Engineer: A tryptophan sits among the helices of this site, on a Sel1 repeat-containing protein from Ectothiorhodospira. The binder is a nanobody, numbered sequentially along its chain.

The target sequence is: MHTISLDSAMQLTGLSKRTLWRRVSFAPYPTRRESHAGSRTLIAIETIEADLPAPLEPGDDAIIAQADQGDAEAQNDVAMMLMEAERYDLAIHWLRLASEQEYPDAMHWLGRCYISGRGLDRDEAIGLDWIRRAAHKGHIISQRQVERLGHER

The starting nanobody is: DVQLVESGGGLVHPGGSLRLSCAASGRTVSDYDMGWFRQAPGKDREFVAAIERIFGDTYYADSVQGRFTISRDNDKNSVYLQMNSLKPEDTAVYYCAAAPNTLFFGRARDYDYWGRGTQVTVSS

In silico complex, binder last:
């Protein structure tokens, strides 16, 4: 049974903290607390499974748990799952976390979201800046896109 | 805001070629991601090809990769689909579509504006 923080559960479902505590109170799953400074309350992913934008595939619960723990690749994978479910608003949170770790795929997708205006207000200048930064970090598609614009070599 | 009119459909023998045109009016094609979709009788509308508005990147369905080419001519405010090596399974009504903010180019529901379609029939 994989567990995640309440904050991550909010960012996977769009539910308020109050609503999540109501789900927890009716669920048959125990809650847990991390035993370190700044401890987080952990809940079973099954508690919110019905509230997720899309059904879980085998192994998705492990990816979600890894994303909660800060793994940049997993955070990007969660963002992709949310974008495929058309929850662009939720995906932005996970793309930002992975982009703050300079994960090139997430930087590229965050740039694409700014360009399209999906999940946040459209801003092509910011989006192009993210694409150039992804290219700088070795993202192959972004490098080719920058070459087509003639702005970065 | 943009109006799209497809043309260039017709009857062609297997192995033949056709070039579809999508003329835009009201707005410029460079403001949109442009796509081609098709719908055969009794089937769902399916993605064929797209061209992204900023970088000019092109995307193709696996079934048409290497046979079809999408292109854009901003001066003529038009998008084209060059269809080579046509097969009977390419028989469908072909639709031009436009979206100002597509993230995934193969999703028909992400496109805001659609043409009326043009019939392509591939048969002996």

How do they meet?

Analyst: All structures and binding effects here are computed, and only experiments could confirm them. That tryptophan, Trp109, forms a target patch with Met83, Tyr88 and Arg112, covered by Leu103 and Phe104 of the binder's CDR3 loop. From CDR2, Phe55 rests against the target's Ile115, Leu128, Ile131, Gln145 and Leu149.

Engineer: What happens with R53K and F55V in CDR2?

Analyst: Predicted binding is far weaker. The binder's Arg53 starts with a salt bridge to target Glu124 and a hydrogen bond to the Ile115 backbone. Lysine keeps the charge with less reach, and valine offers less hydrophobic surface than phenylalanine. Either could matter, but the variant cannot be placed reliably.

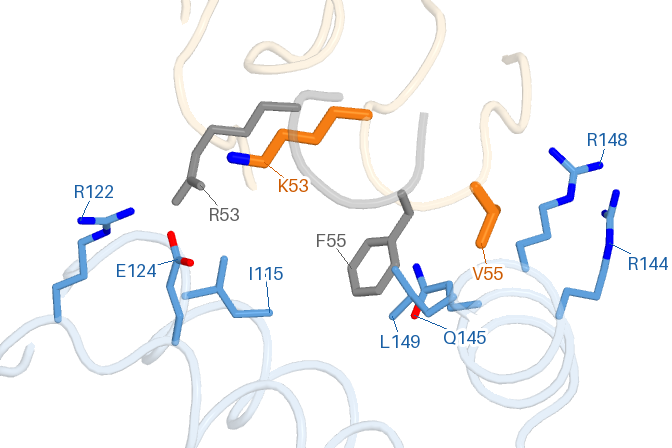
R53K and F55V near target Ile115, Glu124 and Leu149, with old side chains gray, new ones orange and target residues blue. Here and below, any dashes link polar atoms that lie close in one sampled model; only those that persist from model to model count as bonds in the text.

Engineer: And I54G with F104Y?

Analyst: The modelled interface deteriorates sharply, leaving no dependable structure. Glycine removes the side chain touching target Ile115, while tyrosine adds a hydroxyl to the ring facing Met83 and Trp109. Both may compromise nonpolar packing.

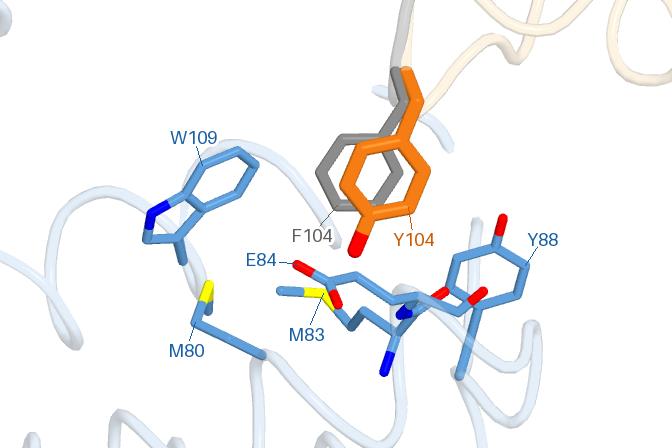
F104Y overlaid on the earlier pose, beside target Met83 and Trp109.

Engineer: How about F55P and F104S?

Analyst: This variant is predicted to bind far more weakly, and its position is uncertain. Each of the target's hydrophobic patches loses an aromatic partner, and proline may also distort CDR2.

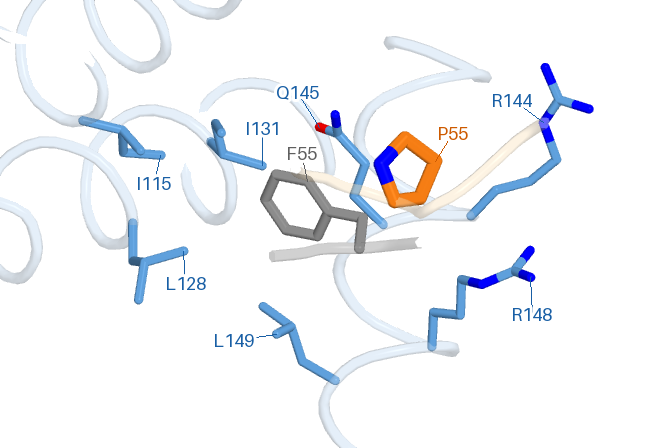
F55P with target Ile115, Leu128 and Ile131.

Engineer: What about A99G and F105V in CDR3?

Analyst: Predicted binding is stronger, so both edits enter the working design. Binder position 99 has no lasting target contact before or after, and valine gives up Phe105's faint brush with target Arg112. Elsewhere, the binder's Asn101 gains a hydrogen bond to target Arg122, while Arg53 loses its bond to the Ile115 backbone. The loop may settle differently, but the contacts don't clearly explain the gain.

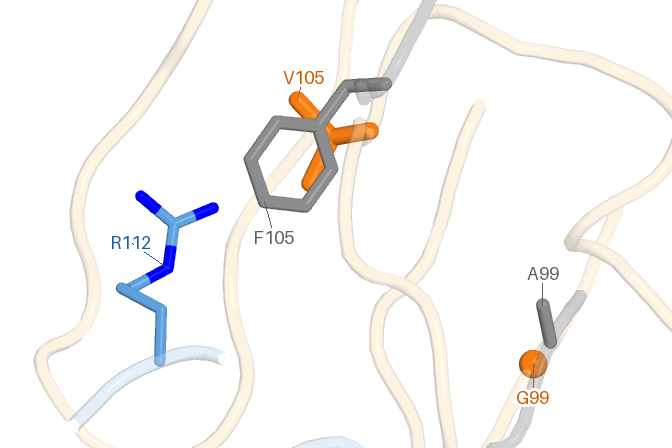
A99G and F105V with target Arg112.

Engineer: From there, what do R53V and Y59I do?

Analyst: They weaken predicted binding greatly, with no trustworthy placement. The binder's Tyr59 has no stable target contact, so losing Arg53's salt bridge to target Glu124 is the more visible explanation, though Tyr59 could support CDR2's shape.

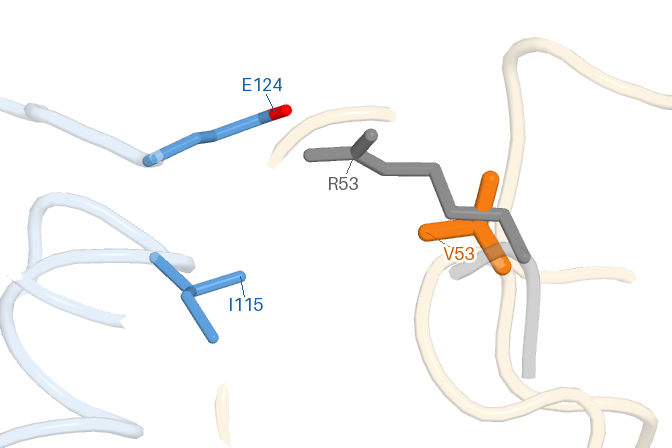
R53V overlaid on the earlier pose, near target Ile115 and Glu124.

Engineer: And R53Y with R109K?

Analyst: The modelled interface deteriorates severely, and the new contacts are unresolved. Tyrosine cannot supply a positive charge to target Glu124. In CDR3, lysine keeps the charge of the binder's Arg109, but may reproduce its packing and salt bridge with target Glu86 poorly.

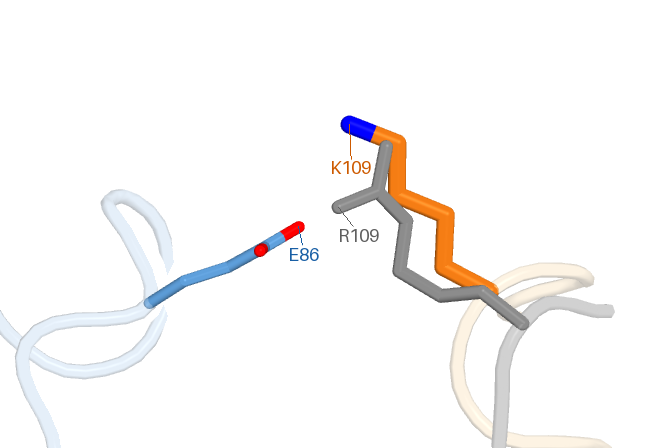
R109K with target Glu86.

Engineer: How does the step with F55L and D110N fare?

Analyst: Predicted binding is much weaker, without a reliable arrangement to inspect. Leucine stays hydrophobic but lacks Phe55's broad face. Asparagine neutralizes the binder's Asp110, which in the working design forms a salt bridge with target Arg118. Either loss could be responsible.

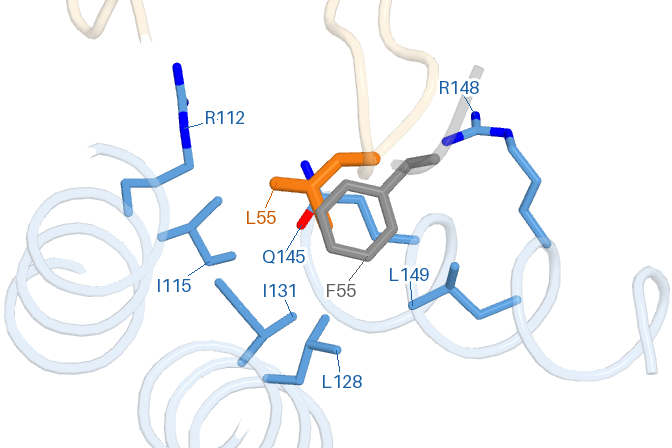
F55L among target Ile115, Leu128, Ile131 and Leu149.

Engineer: What about I54W and L103F?

Analyst: That pair is predicted to bind far more weakly. The binder's Trp54 keeps touching target Ile115 and also reaches Glu124, while Phe103 retains leucine's partners around target Trp109. The binder's Arg107 gains contact with target Glu86, and Asn101 loses its hydrogen bond to Arg122. These modest shifts don't account for so large a drop.

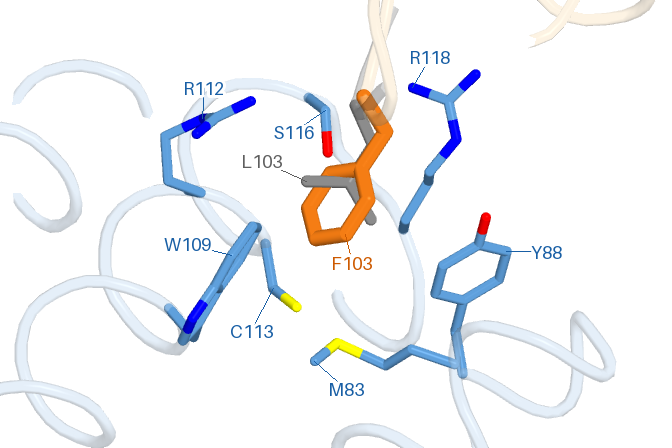
L103F among target Met83, Tyr88, Trp109 and Arg112.

Engineer: And F55R with F104R?

Analyst: Predicted binding falls steeply, and no convincing complex emerges. Both binder rings lie against largely nonpolar target surfaces, around Leu128 and Met83 respectively, where burying a charge is probably costly.

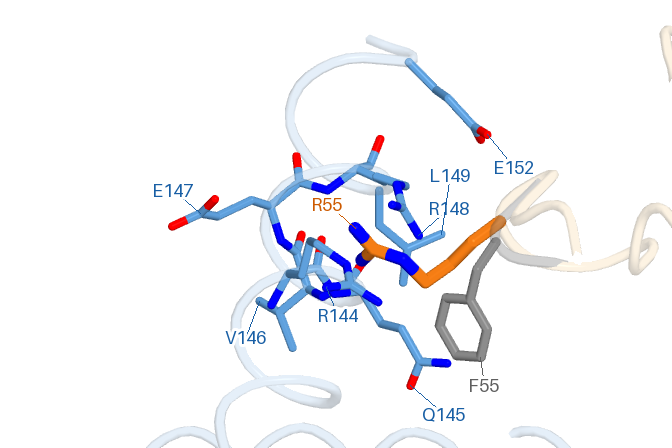
F55R overlaid on the earlier pose, near target Gln145, Arg148 and Leu149.

Engineer: What comes of R53P and R107M?

Analyst: Much weaker predicted binding, with the binder's position unsettled. Proline removes the salt bridge to target Glu124 and constrains the CDR2 backbone. Methionine is unlikely to replace the hydrogen bond from the binder's Arg107 to target Tyr88.

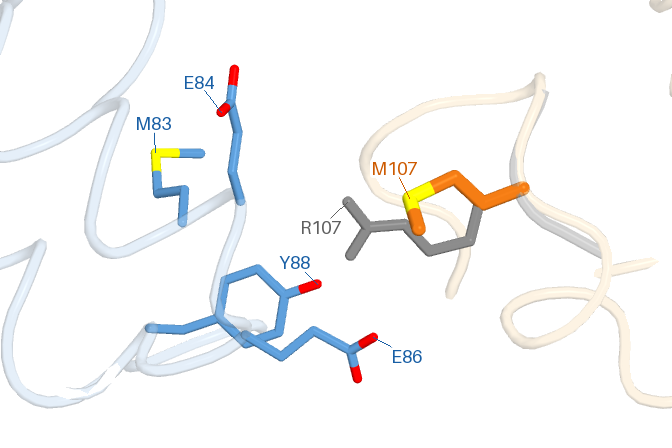
R107M overlaid on the earlier pose, near target Glu84, Glu86 and Tyr88.

Engineer: Suppose the edits are I54F and F55L?

Analyst: The modelled interface deteriorates badly. The aromatic ring moves to a binder position that touches only target Ile115, leaving leucine to cover the broader patch. That apparently doesn't compensate, though the new geometry is uncertain.

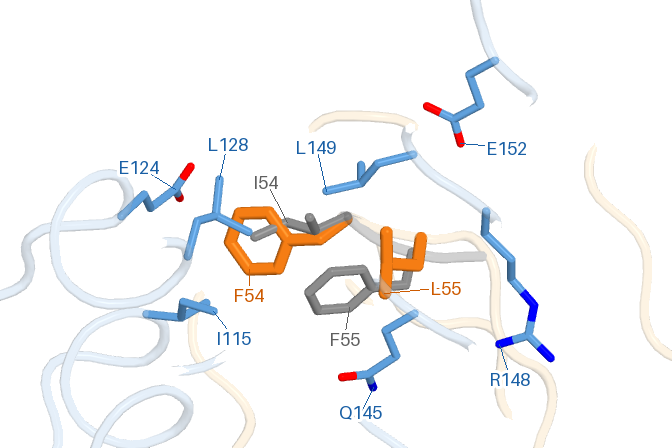
I54F and F55L overlaid on the earlier pose, beside target Ile115, Glu124 and Leu128.

Engineer: And V105F with D110E?

Analyst: This design is predicted to bind more tightly and becomes the working design. The binder's Glu110 keeps the salt bridge to target Arg118 and adds a hydrogen bond to Tyr88, plausibly through its longer reach. Restored Phe105 grazes target Arg112. The binder's Arg53 and Arg107 regain hydrogen bonds to the target backbone at Ile115 and Glu84 respectively, while Leu103 loses touch with Cys113. Neither edit can be credited alone.

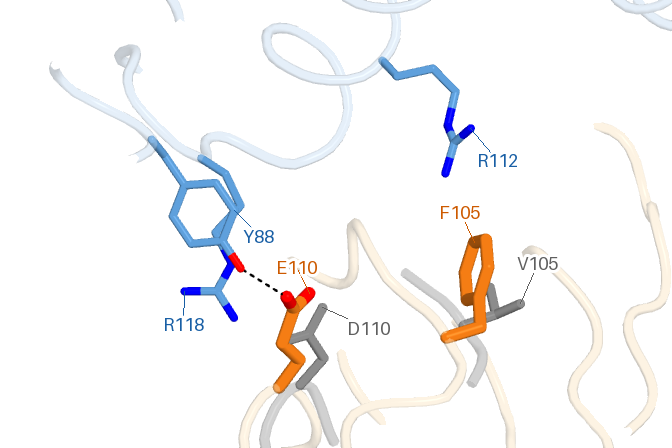
V105F and D110E with target Tyr88, Arg112 and Arg118.

Engineer: What do I54F and F55V give?

Analyst: Predicted binding is far weaker, with no clear docking geometry. The binder's Ile54 now lies against target Ile115 and Glu124, where a ring might crowd, and valine probably leaves the patch around Leu128 underfilled.

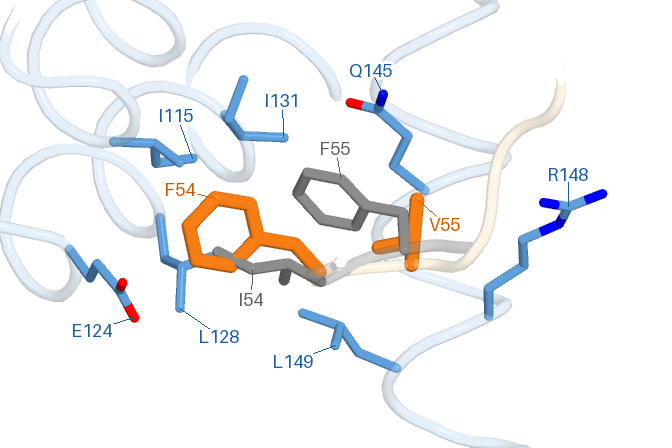
I54F and F55V overlaid on the earlier pose, near target Ile115, Leu128 and Ile131.

Engineer: How about N101H and L103F?

Analyst: The modelled interface improves, and both edits are carried forward. The binder's His101 keeps asparagine's contact with target Ser116 and its backbone hydrogen bond to Arg118, and now leans against Arg122. Phe103 preserves leucine's contacts and adds target Cys113. The binder's Phe104 trades target Trp109 for Glu84, and the hydrogen bonds from Arg53 to target Ile115 and Glu110 to target Tyr88 disappear. Fuller packing may outweigh those losses. L103F also accompanies I54W in an earlier step, which suggests tryptophan is the problem there, although the surrounding sequence differs.

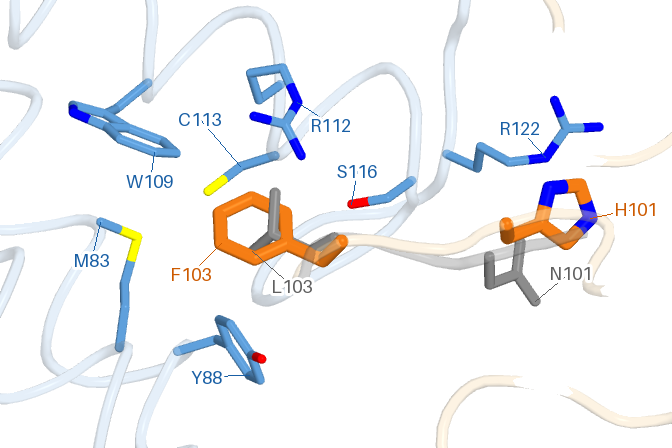
N101H and L103F with target Trp109, Cys113, Ser116 and Arg122.

Engineer: And F103L with F104H?

Analyst: The variant is predicted to bind more weakly, so the working design stays. The binder's Leu103 loses target Cys113. His104 still touches target Met83 and Tyr88, hydrogen bonding to the latter, but leaves Glu84. The binder's Arg107 switches its salt bridge from target Glu86 to Glu84, and both it and His101 gain hydrogen bonds to the target backbone. The added polar contacts seem not to repay the reduced hydrophobic packing.

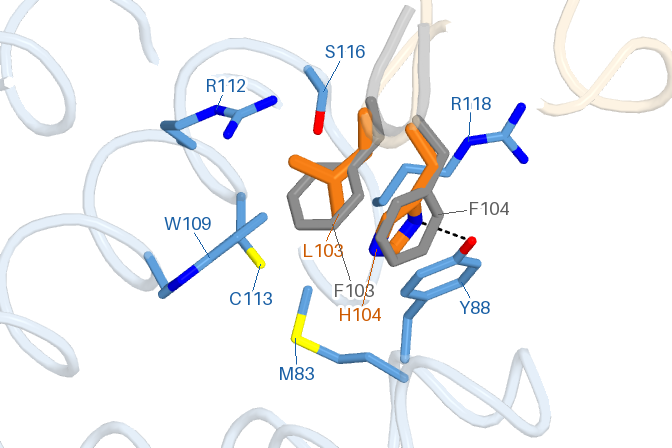
F103L and F104H with target Met83, Tyr88 and Cys113.

Engineer: What about R53E and F55D?

Analyst: Predicted binding is drastically weaker, and the binder has no credible placement. Although the binder's Arg53 sits near the like-charged target Arg122, reversing its charge would turn attraction to Glu124 into repulsion. Aspartate would also bring a charge to the target's hydrophobic patch around Leu128.

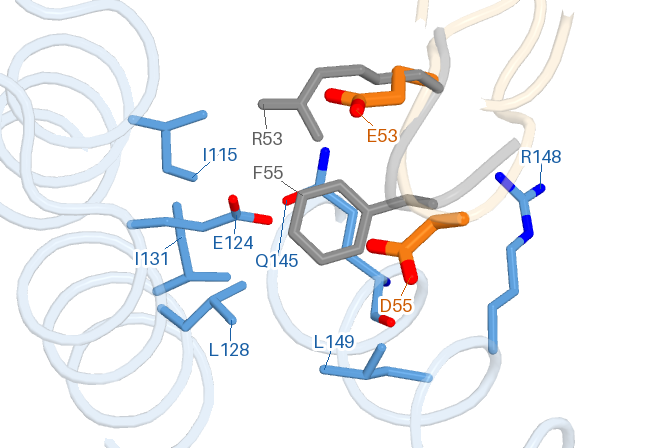
R53E and F55D overlaid on the earlier pose, near target Ile115, Glu124 and Leu128.

Engineer: Which design comes out best?

Analyst: The one carrying A99G, N101H, L103F and D110E, with Phe105 restored. It is predicted to bind far more tightly than the start, with a confidently modelled interface.

Its sequence is: DVQLVESGGGLVHPGGSLRLSCAASGRTVSDYDMGWFRQAPGKDREFVAAIERIFGDTYYADSVQGRFTISRDNDKNSVYLQMNSLKPEDTAVYYCAAGPHTFFFGRAREYDYWGRGTQVTVSS

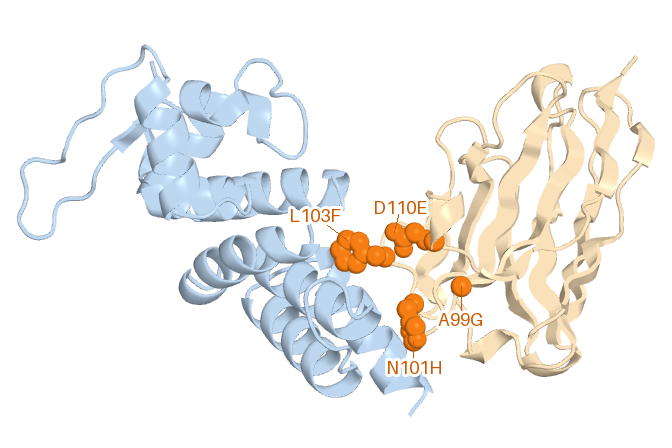
The final complex, with the target pale blue, the binder pale orange and side chains that differ from the start as orange spheres.

Engineer: So what does this target want from a binder?

Analyst: The predictions favor phenylalanines on both hydrophobic patches: binder position 55 against target Ile115, Leu128 and Ile131, and positions 103 and 104 against Met83 and Tyr88, with 103 reaching Trp109. Alongside them, they favor isoleucine at binder position 54 and histidine at 101.

Complementary charges complete the modelled interface: the binder's Arg53 pairs with target Glu124, Asp57 with Arg148, Arg107 and Arg109 with Glu86, and Glu110 with Arg118.

Because the edits come in pairs, individual preferences remain inferences. Still, the predictions argue against replacing the binder's Arg53 or Phe55, putting glycine or an aromatic at 54, or making 104 more polar.